Reading a nanobody's interface with the chaperone HdeA, one mutation at a time

The target is HdeA, an acid stress chaperone from Rhodospirillales, and the binder is a nanobody of 118 residues.

Target sequence: MSKSIVTRLAAAALVTGSVLGTAGLAAAQDMNAMYSQYHQAIRAAEVCRDMKLDPATWSKVSTYIDQKINYEIPAGQRLTLIEAAKTDTRVLVEKKGCDSEDVGALLGLYDSELASL
Starting nanobody: QVQLQESGGGLVQPGGSLRLSCIASGRLSDFEIAGWFRQVPGKERTFVSGIGIDSGRTYYVNSVKGRFTISRDRAKNTVYLQMNSLKPEDTAVYYCAALSKLIPEVYWGQGTQVTVSS

A model of the two together, with the target as the first chain:
Amino acid sequence: MSKSIVTRLAAAALVTGSVLGTAGLAAAQDMNAMYSQYHQAIRAAEVCRDMKLDPATWSKVSTYIDQKINYEIPAGQRLTLIEAAKTDTRVLVEKKGCDSEDVGALLGLYDSELASL
Amino acid sequence: QVQLQESGGGLVQPGGSLRLSCIASGRLSDFEIAGWFRQVPGKERTFVSGIGIDSGRTYYVNSVKGRFTISRDRAKNTVYLQMNSLKPEDTAVYYCAALSKLIPEVYWGQGTQVTVSS
């Protein structure tokens, strides 16, 4: 279950900005978690706000995420992480609701980094 | 709605070859990446190979490097997986997957069985 990664990495990684001074393997795992977290944020907005990204907005969002990560995640991991993020977020919303602290953190991430693109 | 359809699976002896095809109902240029996953009964699907649709950049897991080749034909809206030097451990259901450029969605096919046995 990746709920602890969503909750802790969402708050810690976004608030502190970067803990990228660690070893390369630890940094790669952090980048995978950040990638998943952005997709969780998008899914939370889709579910909780009936939001749909049009292709132009999605293009800007996906470019922003790729630049922010600044690390090429292998294609298989990207596909896997997106699917897991969508499933984990759906389950989180079903369990705790859109007004919960955990879902609120995801919506806050969307609002602060993705919504204005 | 986009649909992906795999074909080309079958029964083959060790050392043999198969070519899998994945045909998209939409335009392949509408995807950022496509790839193949495989699943053995009772286990989760695992990544096998991927390709960037525009760049043509390919990715492979170590266990298939040198034996499998992924490619795409944008005119035919098809992604291929050429599988050579097949081993019994390659036996699985193979799934095509693709990430849309247009919306944050991953699409999956229904799967095609590959069985490698003597």
């Amino acid at each position: 279950m990746s709920k602890s990664i969503v909750t802790r990495l969402a708050a810690a990684a976004l608030v502190t900005g970067s803990v990228l001074g660690t070893a390369g393997l630890a940094a790669a795992q952090d980048m995978n978690a950040m990638y998943s977290q952005y997709h969780q944020a998008i899914r939370a907005a889709e579910v909780c706000r009936d939001m749909k990204l049009d292709p132009a907005t999605w293009s800007k969002v996906s470019t922003y995420i790729d630049q922010k990560i600044n690390y090429e995640i292998p294609a298989g991991q990207r596909l896997t992480l997106i699917e897991a993020a969508k499933t984990d977020t759906r389950v989180l919303v079903e369990k705790k609701g859109c007004d919960s602290e955990d879902v609120g953190a995801l919506l806050g991430l969307y609002d602060s980094e993705l919504a204005s693109l | 709605q986009v649909q992906l359809q795999e074909s080309g699976g079958g029964l083959v002896q060790p050392g043999g070859s198969l070519r899998l095809s994945c045909i998209a109902s939409g335009r392949l240029s509408d995807f950022e990446i496509a790839g193949w996953f495989r699943q053995v009964p009772g286990k989760e699907r695992t990544f096998v190979s991927g390709i960037g649709i525009d760049s043509g950049r390919t990715y492979y897991v170590n266990s298939v490097k040198g034996r499998f080749t992924i490619s795409r034909d944008r005119a035919k809206n098809t992604v291929y997986l050429q599988m050579n030097s097949l081993k019994p451990e390659d036996t699985a259901v193979y799934y095509c997957a693709a990430l849309s450029k247009l919306i944050p969605e991953v699409y999956w096919g229904q799967g095609t069985q590959v069985t490698v046995s003597s």

Numbers run sequentially along each chain as shown, so they may differ from standard antibody numbering. Structures and outcomes alike are computed, not measured, and whether any of these designs really binds is unknown.

The site on HdeA is mostly helical. Its greasy part includes I42, W58, L79 and I82, with P55, P74 and A75 close by. Charged residues surround it: E46, D66, R78, E83 and K86. The nanobody reaches it with all three CDR loops and a few framework residues. Each mutant below is compared with the parent, meaning the best design so far, which at first is the starting nanobody.

Is the S100W mutant a stronger or weaker binder than the parent? S100 sits in CDR3, where its small side chain only grazes the target's W58. The mutation puts a large aromatic ring there.

Weaker, by prediction. The model settles on no reliable arrangement for the mutant, so there are no new contacts to read. A likely reason is size: a spot that holds serine may have no room for tryptophan. The parent stays as it was.

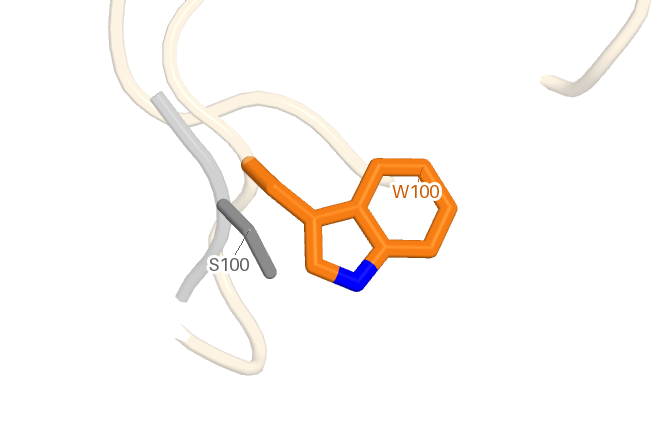
S100W in CDR3, with the old side chain in gray and the new one in orange; target residues are shown in blue in these close-ups, but none is near enough to be drawn here. In every panel, a dashed line is a polar contact in that particular model; only those that persist from model to model count as bonds in the text.

What does E32K do to affinity for the target? E32, in CDR1, forms a salt bridge with the target's R78, but it also lies near D66, which carries the same negative charge.

It is predicted to raise it, and this mutant becomes the new parent. K32 now forms a salt bridge with D66 and packs against S62. Elsewhere, I103 gains a backbone hydrogen bond to W58 and P104 reaches I42, while R57 loses its salt bridge with E72. The likely reason is charge: lysine turns a repulsion at D66 into an attraction, which seems to outweigh losing the bridge to R78.

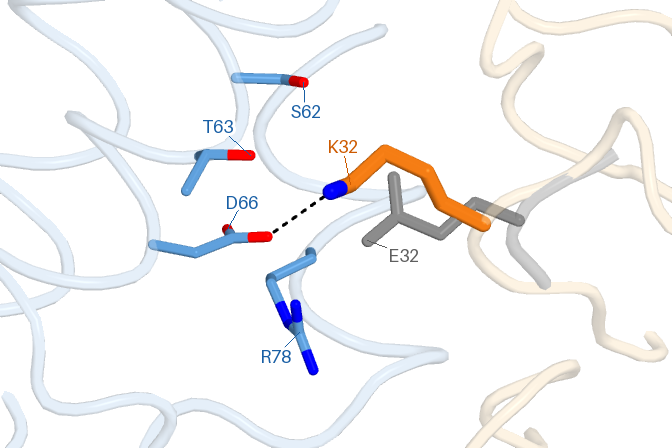
E32K in CDR1, with the target's S62, T63, D66 and R78.

What is the binding consequence of A97I? A97 is a CDR3 residue that makes only slight contact with the target's L79. Isoleucine is just as greasy, but larger.

Decline, and a large one by prediction. The mutant gives no dependable pose, so its contacts can't be compared. Since the greasy character is kept, the added bulk is the likelier problem. The E32K design remains the parent.

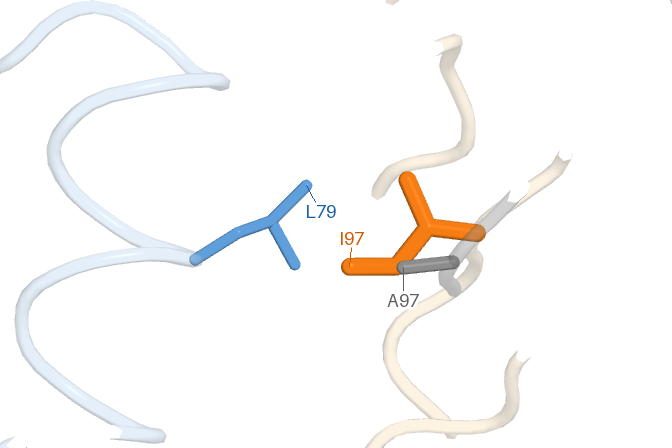
A97I in CDR3, with the target's L79.

Is V106R likely to gain or lose affinity? V106, near the end of CDR3, packs against the target's L79, I82 and E83. Arginine would bring a long, positively charged side chain to that spot.

It is likely to lose affinity, with a large predicted drop. Here too the modelled complex is too uncertain to show where the new side chain goes. E83 could in principle attract arginine, but a charge beside L79 and I82 probably costs more than it returns. The parent is unchanged.

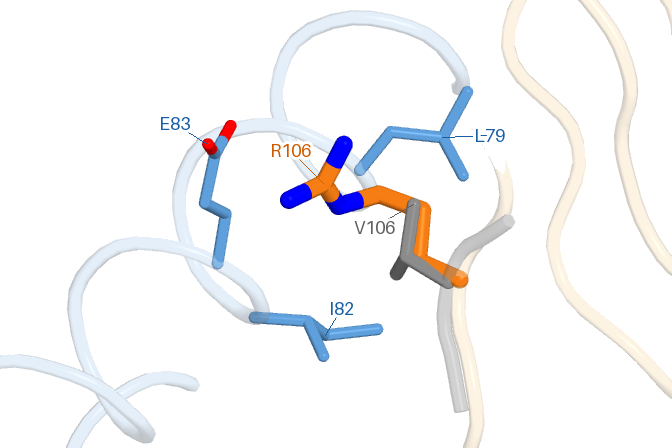
V106R in CDR3, with the target's L79, I82 and E83.

Is L99M tolerated without loss of affinity? L99, in CDR3, packs against the target's I82. Methionine is also greasy, but longer and more flexible.

No, affinity is predicted to fall far. Yet M99 keeps I82 and adds W58, and K32 gains a hydrogen bond to S62. The contacts don't explain the result, which is a useful warning that a longer contact list need not mean a better predicted binder. The parent holds.

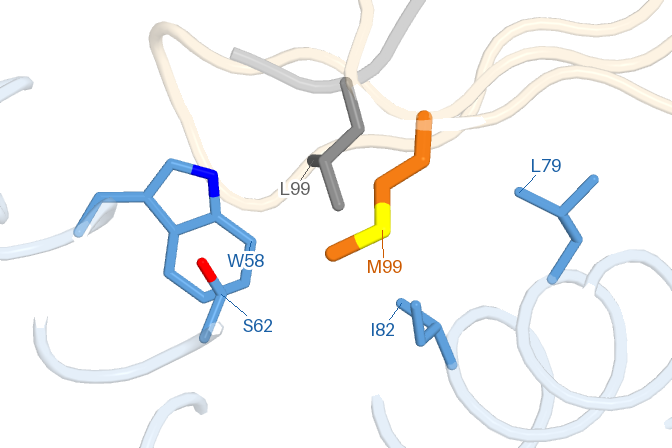
L99M in CDR3, with the target's W58, S62, L79 and I82.

Is the mutant carrying both L102R and E105K stronger or weaker than the parent? Both positions are in CDR3. L102 packs against the target's P55, while E105 forms a salt bridge with K86 and lies near E46, a like charge.

Weaker, by prediction. R102 still packs on P55, but K105 has only marginal contact with K86, and P104 no longer reaches L53. The clearest loss is the salt bridge, which two lysines can't form. Because the mutations came together, the blame can't be divided between them. The parent is kept.

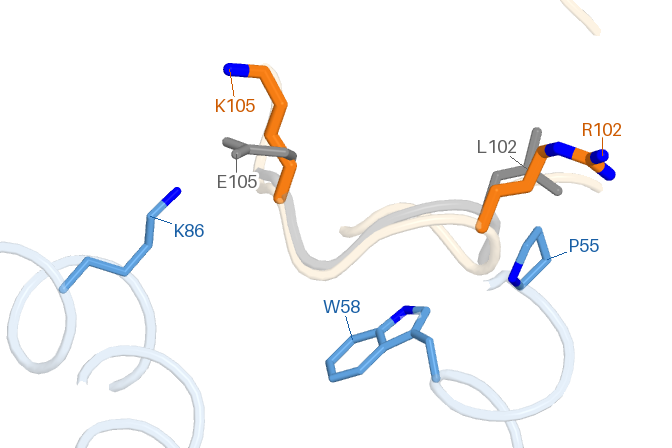
L102R and E105K in CDR3, the old binder laid onto the new pose, with the target's P55, W58 and K86.

What does Y59N do to affinity? Y59 belongs to CDR2 and packs its aromatic ring against the target's P74. Asparagine is smaller and polar.

It is predicted to raise it, and the mutant becomes the new parent. N59 still packs against P74, and no other listed contact changes, so the contacts alone don't show where the gain comes from.

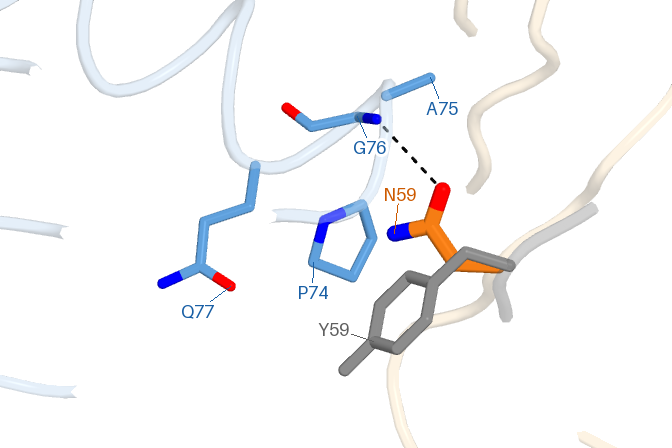
Y59N in CDR2, with the target's P74, A75, G76 and Q77.

What does A97V do to predicted binding? A97 still has its slight contact with the target's L79, and valine is a smaller step up in size than isoleucine.

Decline. V97 touches L79 as lightly as alanine did, but its neighbors shift: L99 loses W58 and V106 loses L79, while K101 gains a backbone hydrogen bond to W58. The extra bulk probably disturbs the packing of CDR3. The Y59N design stays the parent.

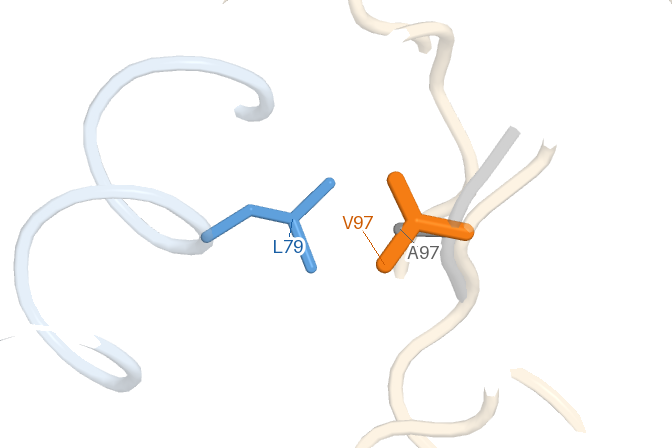
A97V in CDR3, with the target's L79.

Is a mutant with N59Y and V106I likely to gain or lose affinity? The first mutation restores the tyrosine that packs against the target's P74. The second slightly enlarges a side chain that packs on L79, I82 and E83.

It is likely to lose affinity, and by a large predicted margin. Both new residues keep the contacts of the old ones, but L102 loses P55, P104 loses I42 and W108 loses E83. Restoring Y59 reverses a change predicted to help, so it probably contributes; the share due to V106I remains unknown. The parent stands.

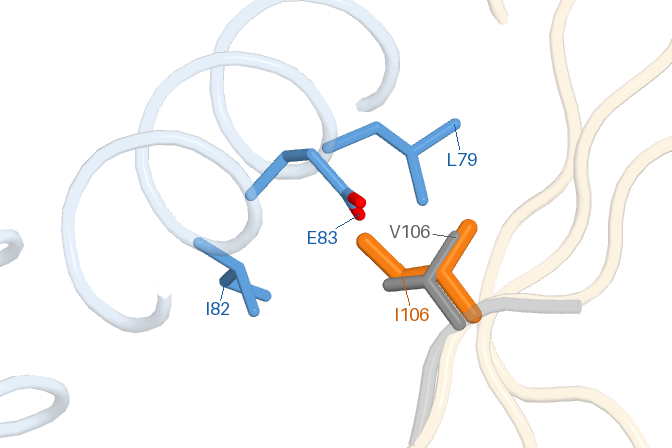
V106I in CDR3, from the mutant that also carries N59Y, with the target's L79, I82 and E83.

Are K32R and L99Y tolerated together without loss of affinity? K32 bonds to the target's S62 and D66. L99 packs on W58 and I82. Arginine keeps the positive charge, while tyrosine adds an aromatic ring and a hydroxyl.

No, the predicted loss is large. R32 keeps the salt bridge with D66, and Y99 keeps its packing while adding contacts with H39, including a hydrogen bond. Nothing in these contacts explains the fall, and the pair can't be separated. The parent remains.

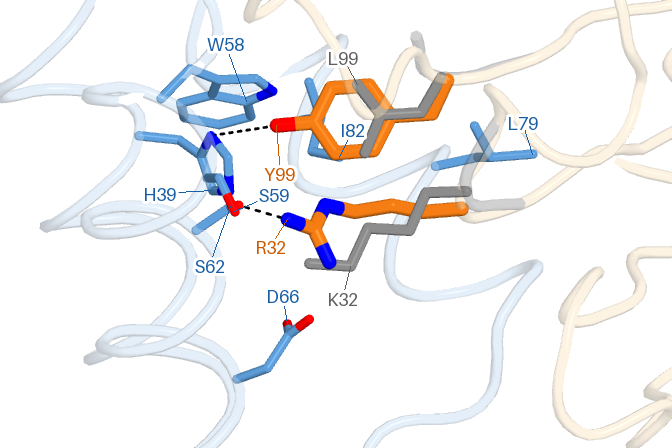
L99Y and K32R, with the target's H39, W58, S59, S62, D66, L79 and I82.

Is the G50R mutant a stronger or weaker binder than the parent? G50, in CDR2, has no side chain and lies lightly against the target's A75 and G76.

Much weaker, by prediction, and without a pose firm enough to interpret. A long charged side chain probably doesn't fit where glycine sits close to the target. The parent is unchanged.

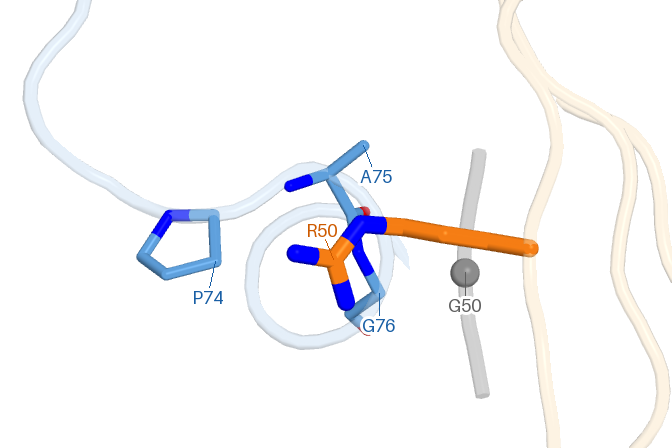
G50R in CDR2, with the target's P74, A75 and G76.

What do G52F and I103V do to affinity when made together? G52, in CDR2, only brushes the target's A75. I103, in CDR3, offers a backbone hydrogen bond to W58, which doesn't depend on its side chain.

They are predicted to raise it, and this mutant becomes the new parent. F52 packs against P74, A75 and R78, V103 keeps the backbone bond, and L99 loses W58. The new aromatic surface is a plausible source of the gain, but I103V was not tested apart from it.

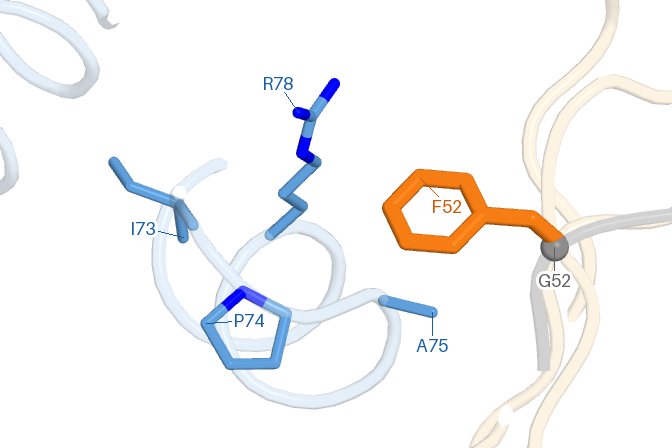
G52F in CDR2, from the mutant that also carries I103V, with the target's I73, P74, A75 and R78.

What is the consequence of combining G35W with L102K? G35, in CDR1, lies lightly against the target's L79, and L102 packs on P55. One mutation adds a large ring, the other a positive charge.

Decline, and a large one by prediction. The model can't place the mutant with any confidence. Bulk at 35 and charge at 102 are both reasonable suspects, but this mutant can't tell them apart. The parent stays.

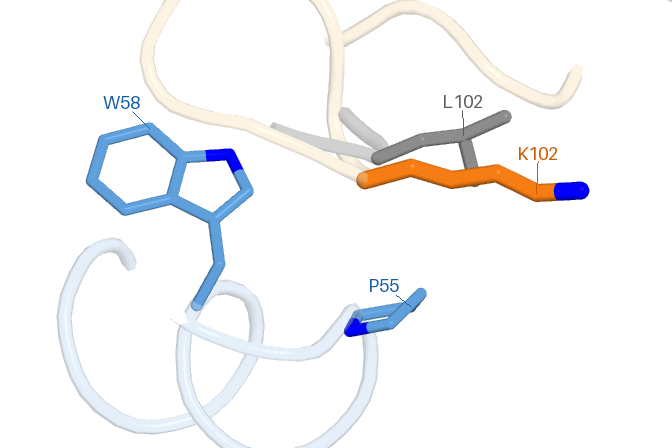
L102K in CDR3, from the mutant that also carries G35W, with the target's P55 and W58.

Is G35Y likely to gain or lose affinity? The same glycine beside the target's L79 now receives a tyrosine, on its own.

It is likely to lose affinity, with a large predicted drop. Y35 does make contacts of its own, packing on A75, G76 and L79 and hydrogen bonding to the backbone of A75. But I33 loses R78 and L79, F52 loses P74, and R57 ends up near the like-charged R78. The ring probably crowds out neighbors that were already well placed. The parent holds.

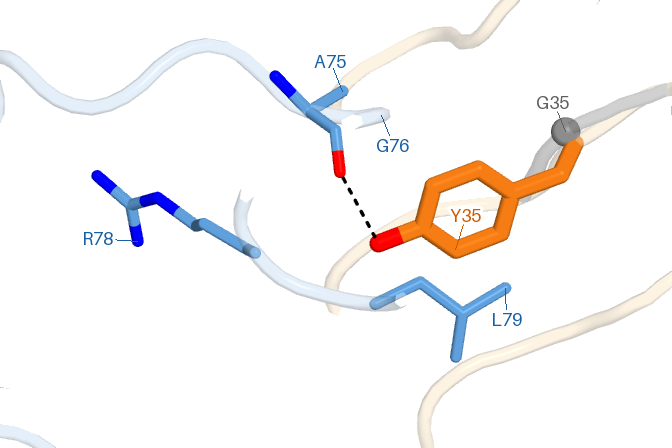
G35Y in CDR1, the old binder laid onto the new pose, with the target's A75, G76, R78 and L79.

Is I33H tolerated without loss of affinity? I33, in CDR1, packs against the target's A75, R78 and L79. Histidine is similar in reach but polar.

No, affinity is predicted to drop. H33 keeps all three contacts and adds a hydrogen bond to the backbone of A75, while N59 loses its hydrogen bond to the backbone of G76. A polar ring is probably a poorer partner for L79 than a greasy side chain. The parent is kept.

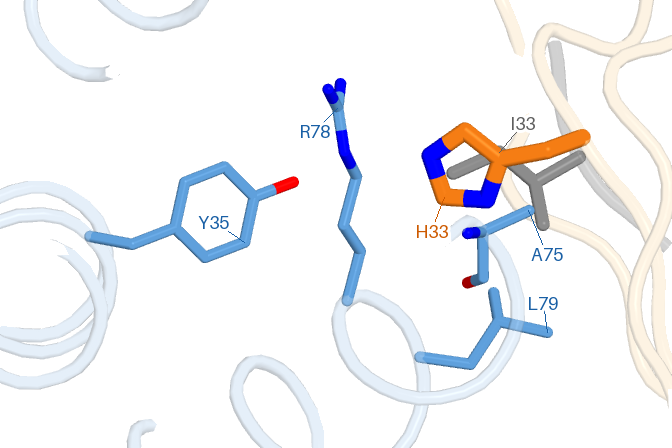
I33H in CDR1, with the target's Y35, A75, R78 and L79.

Is the mutant with I51L and L102D stronger or weaker than the parent? I51, in CDR2, barely meets the target's A75, and L102 packs on P55. The first mutation is a subtle change of shape; the second introduces a negative charge.

Weaker, by prediction. Both new residues touch what the old ones touched, so the contacts give no direct answer. Aspartate's charge is probably ill suited to packing on a proline, though I51L may also contribute. The parent doesn't change.

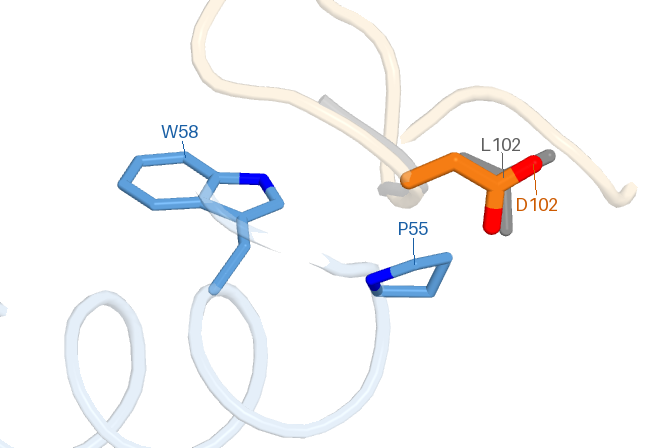
L102D in CDR3, from the mutant that also carries I51L, with the target's P55 and W58.

What do N59Y and S100D do to affinity together? In this parent, N59 packs on the target's P74 and hydrogen bonds to the backbone of G76, while S100 makes a backbone hydrogen bond to W58.

They are predicted to lower it greatly, and no trustworthy pose emerges. Tyrosine may give up the bond to G76 and aspartate adds a charge near W58, but neither effect can be isolated here. The parent stays.

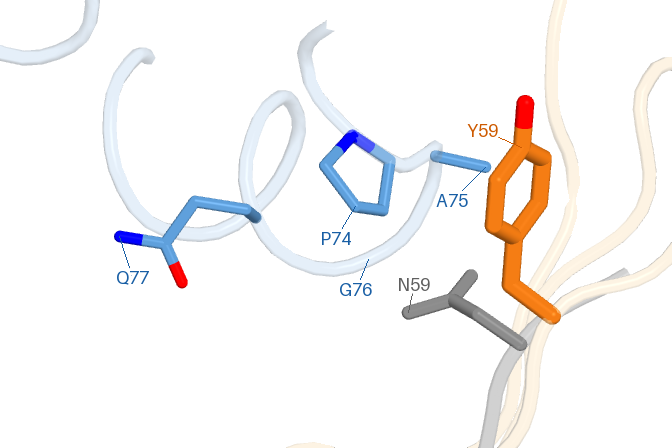
N59Y in CDR2, from the mutant that also carries S100D, with the target's P74, A75, G76 and Q77.

What does N59H do to predicted binding? The same asparagine, with its contacts to the target's P74 and G76, is replaced alone by histidine, a polar aromatic ring.

Decline. H59 still packs on P74 but loses the hydrogen bond to the backbone of G76. That loss is the likeliest reason, and the parent is retained.

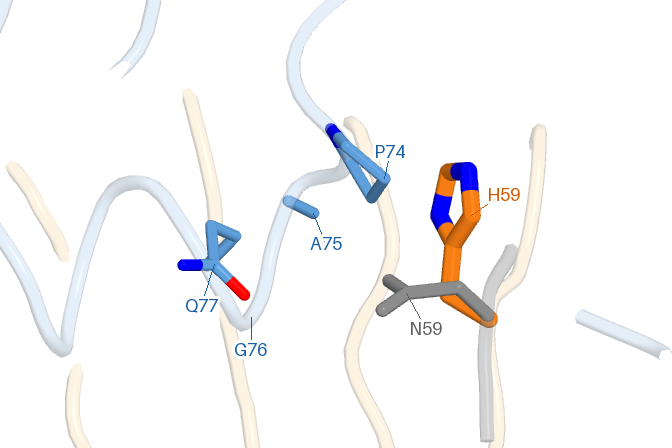
N59H in CDR2, with the target's P74, A75, G76 and Q77.

The best design overall is therefore the parent carrying E32K, Y59N, G52F and I103V, predicted to bind far better than the starting nanobody.

Final nanobody: QVQLQESGGGLVQPGGSLRLSCIASGRLSDFKIAGWFRQVPGKERTFVSGIFIDSGRTNYVNSVKGRFTISRDRAKNTVYLQMNSLKPEDTAVYYCAALSKLVPEVYWGQGTQVTVSS

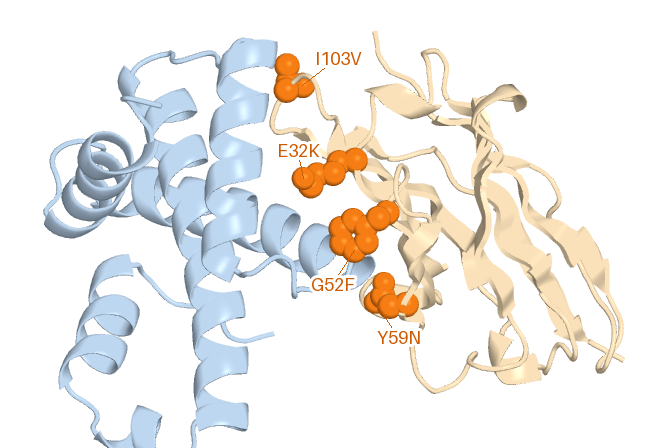
The whole final complex, with the target in pale blue, the binder in pale orange and the side chains that differ from the start as orange spheres.

What does this target want from a binder? The predictions favor a positive charge at binder position 32, facing D66. Lysine does this well; arginine was tried only alongside L99Y, so it remains open. At 59 they favor asparagine, which can pack on P74 and bond to the backbone of G76. Tyrosine and histidine both fare worse there. At 52, an aromatic side chain over P74, A75 and R78 looks favorable, although it arrived together with I103V.

The greasy contacts deserve protection. I33, L99 and V106 face A75, L79 and I82, and every replacement tried at these positions falls, even the greasy L99M, though some were tested only in pairs. L102, against P55, is best left uncharged on present evidence, since arginine, lysine and aspartate all came with declines, each beside another mutation. E105 is worth keeping for its salt bridge with K86, with the same caution.

Finally, the predictions favor keeping the tight spots small: G35, G50, A97 and S100. Larger side chains fare worse at each, and at G35 this holds even when the new residue makes contacts of its own. A new contact is worth having only if its neighbors can keep theirs.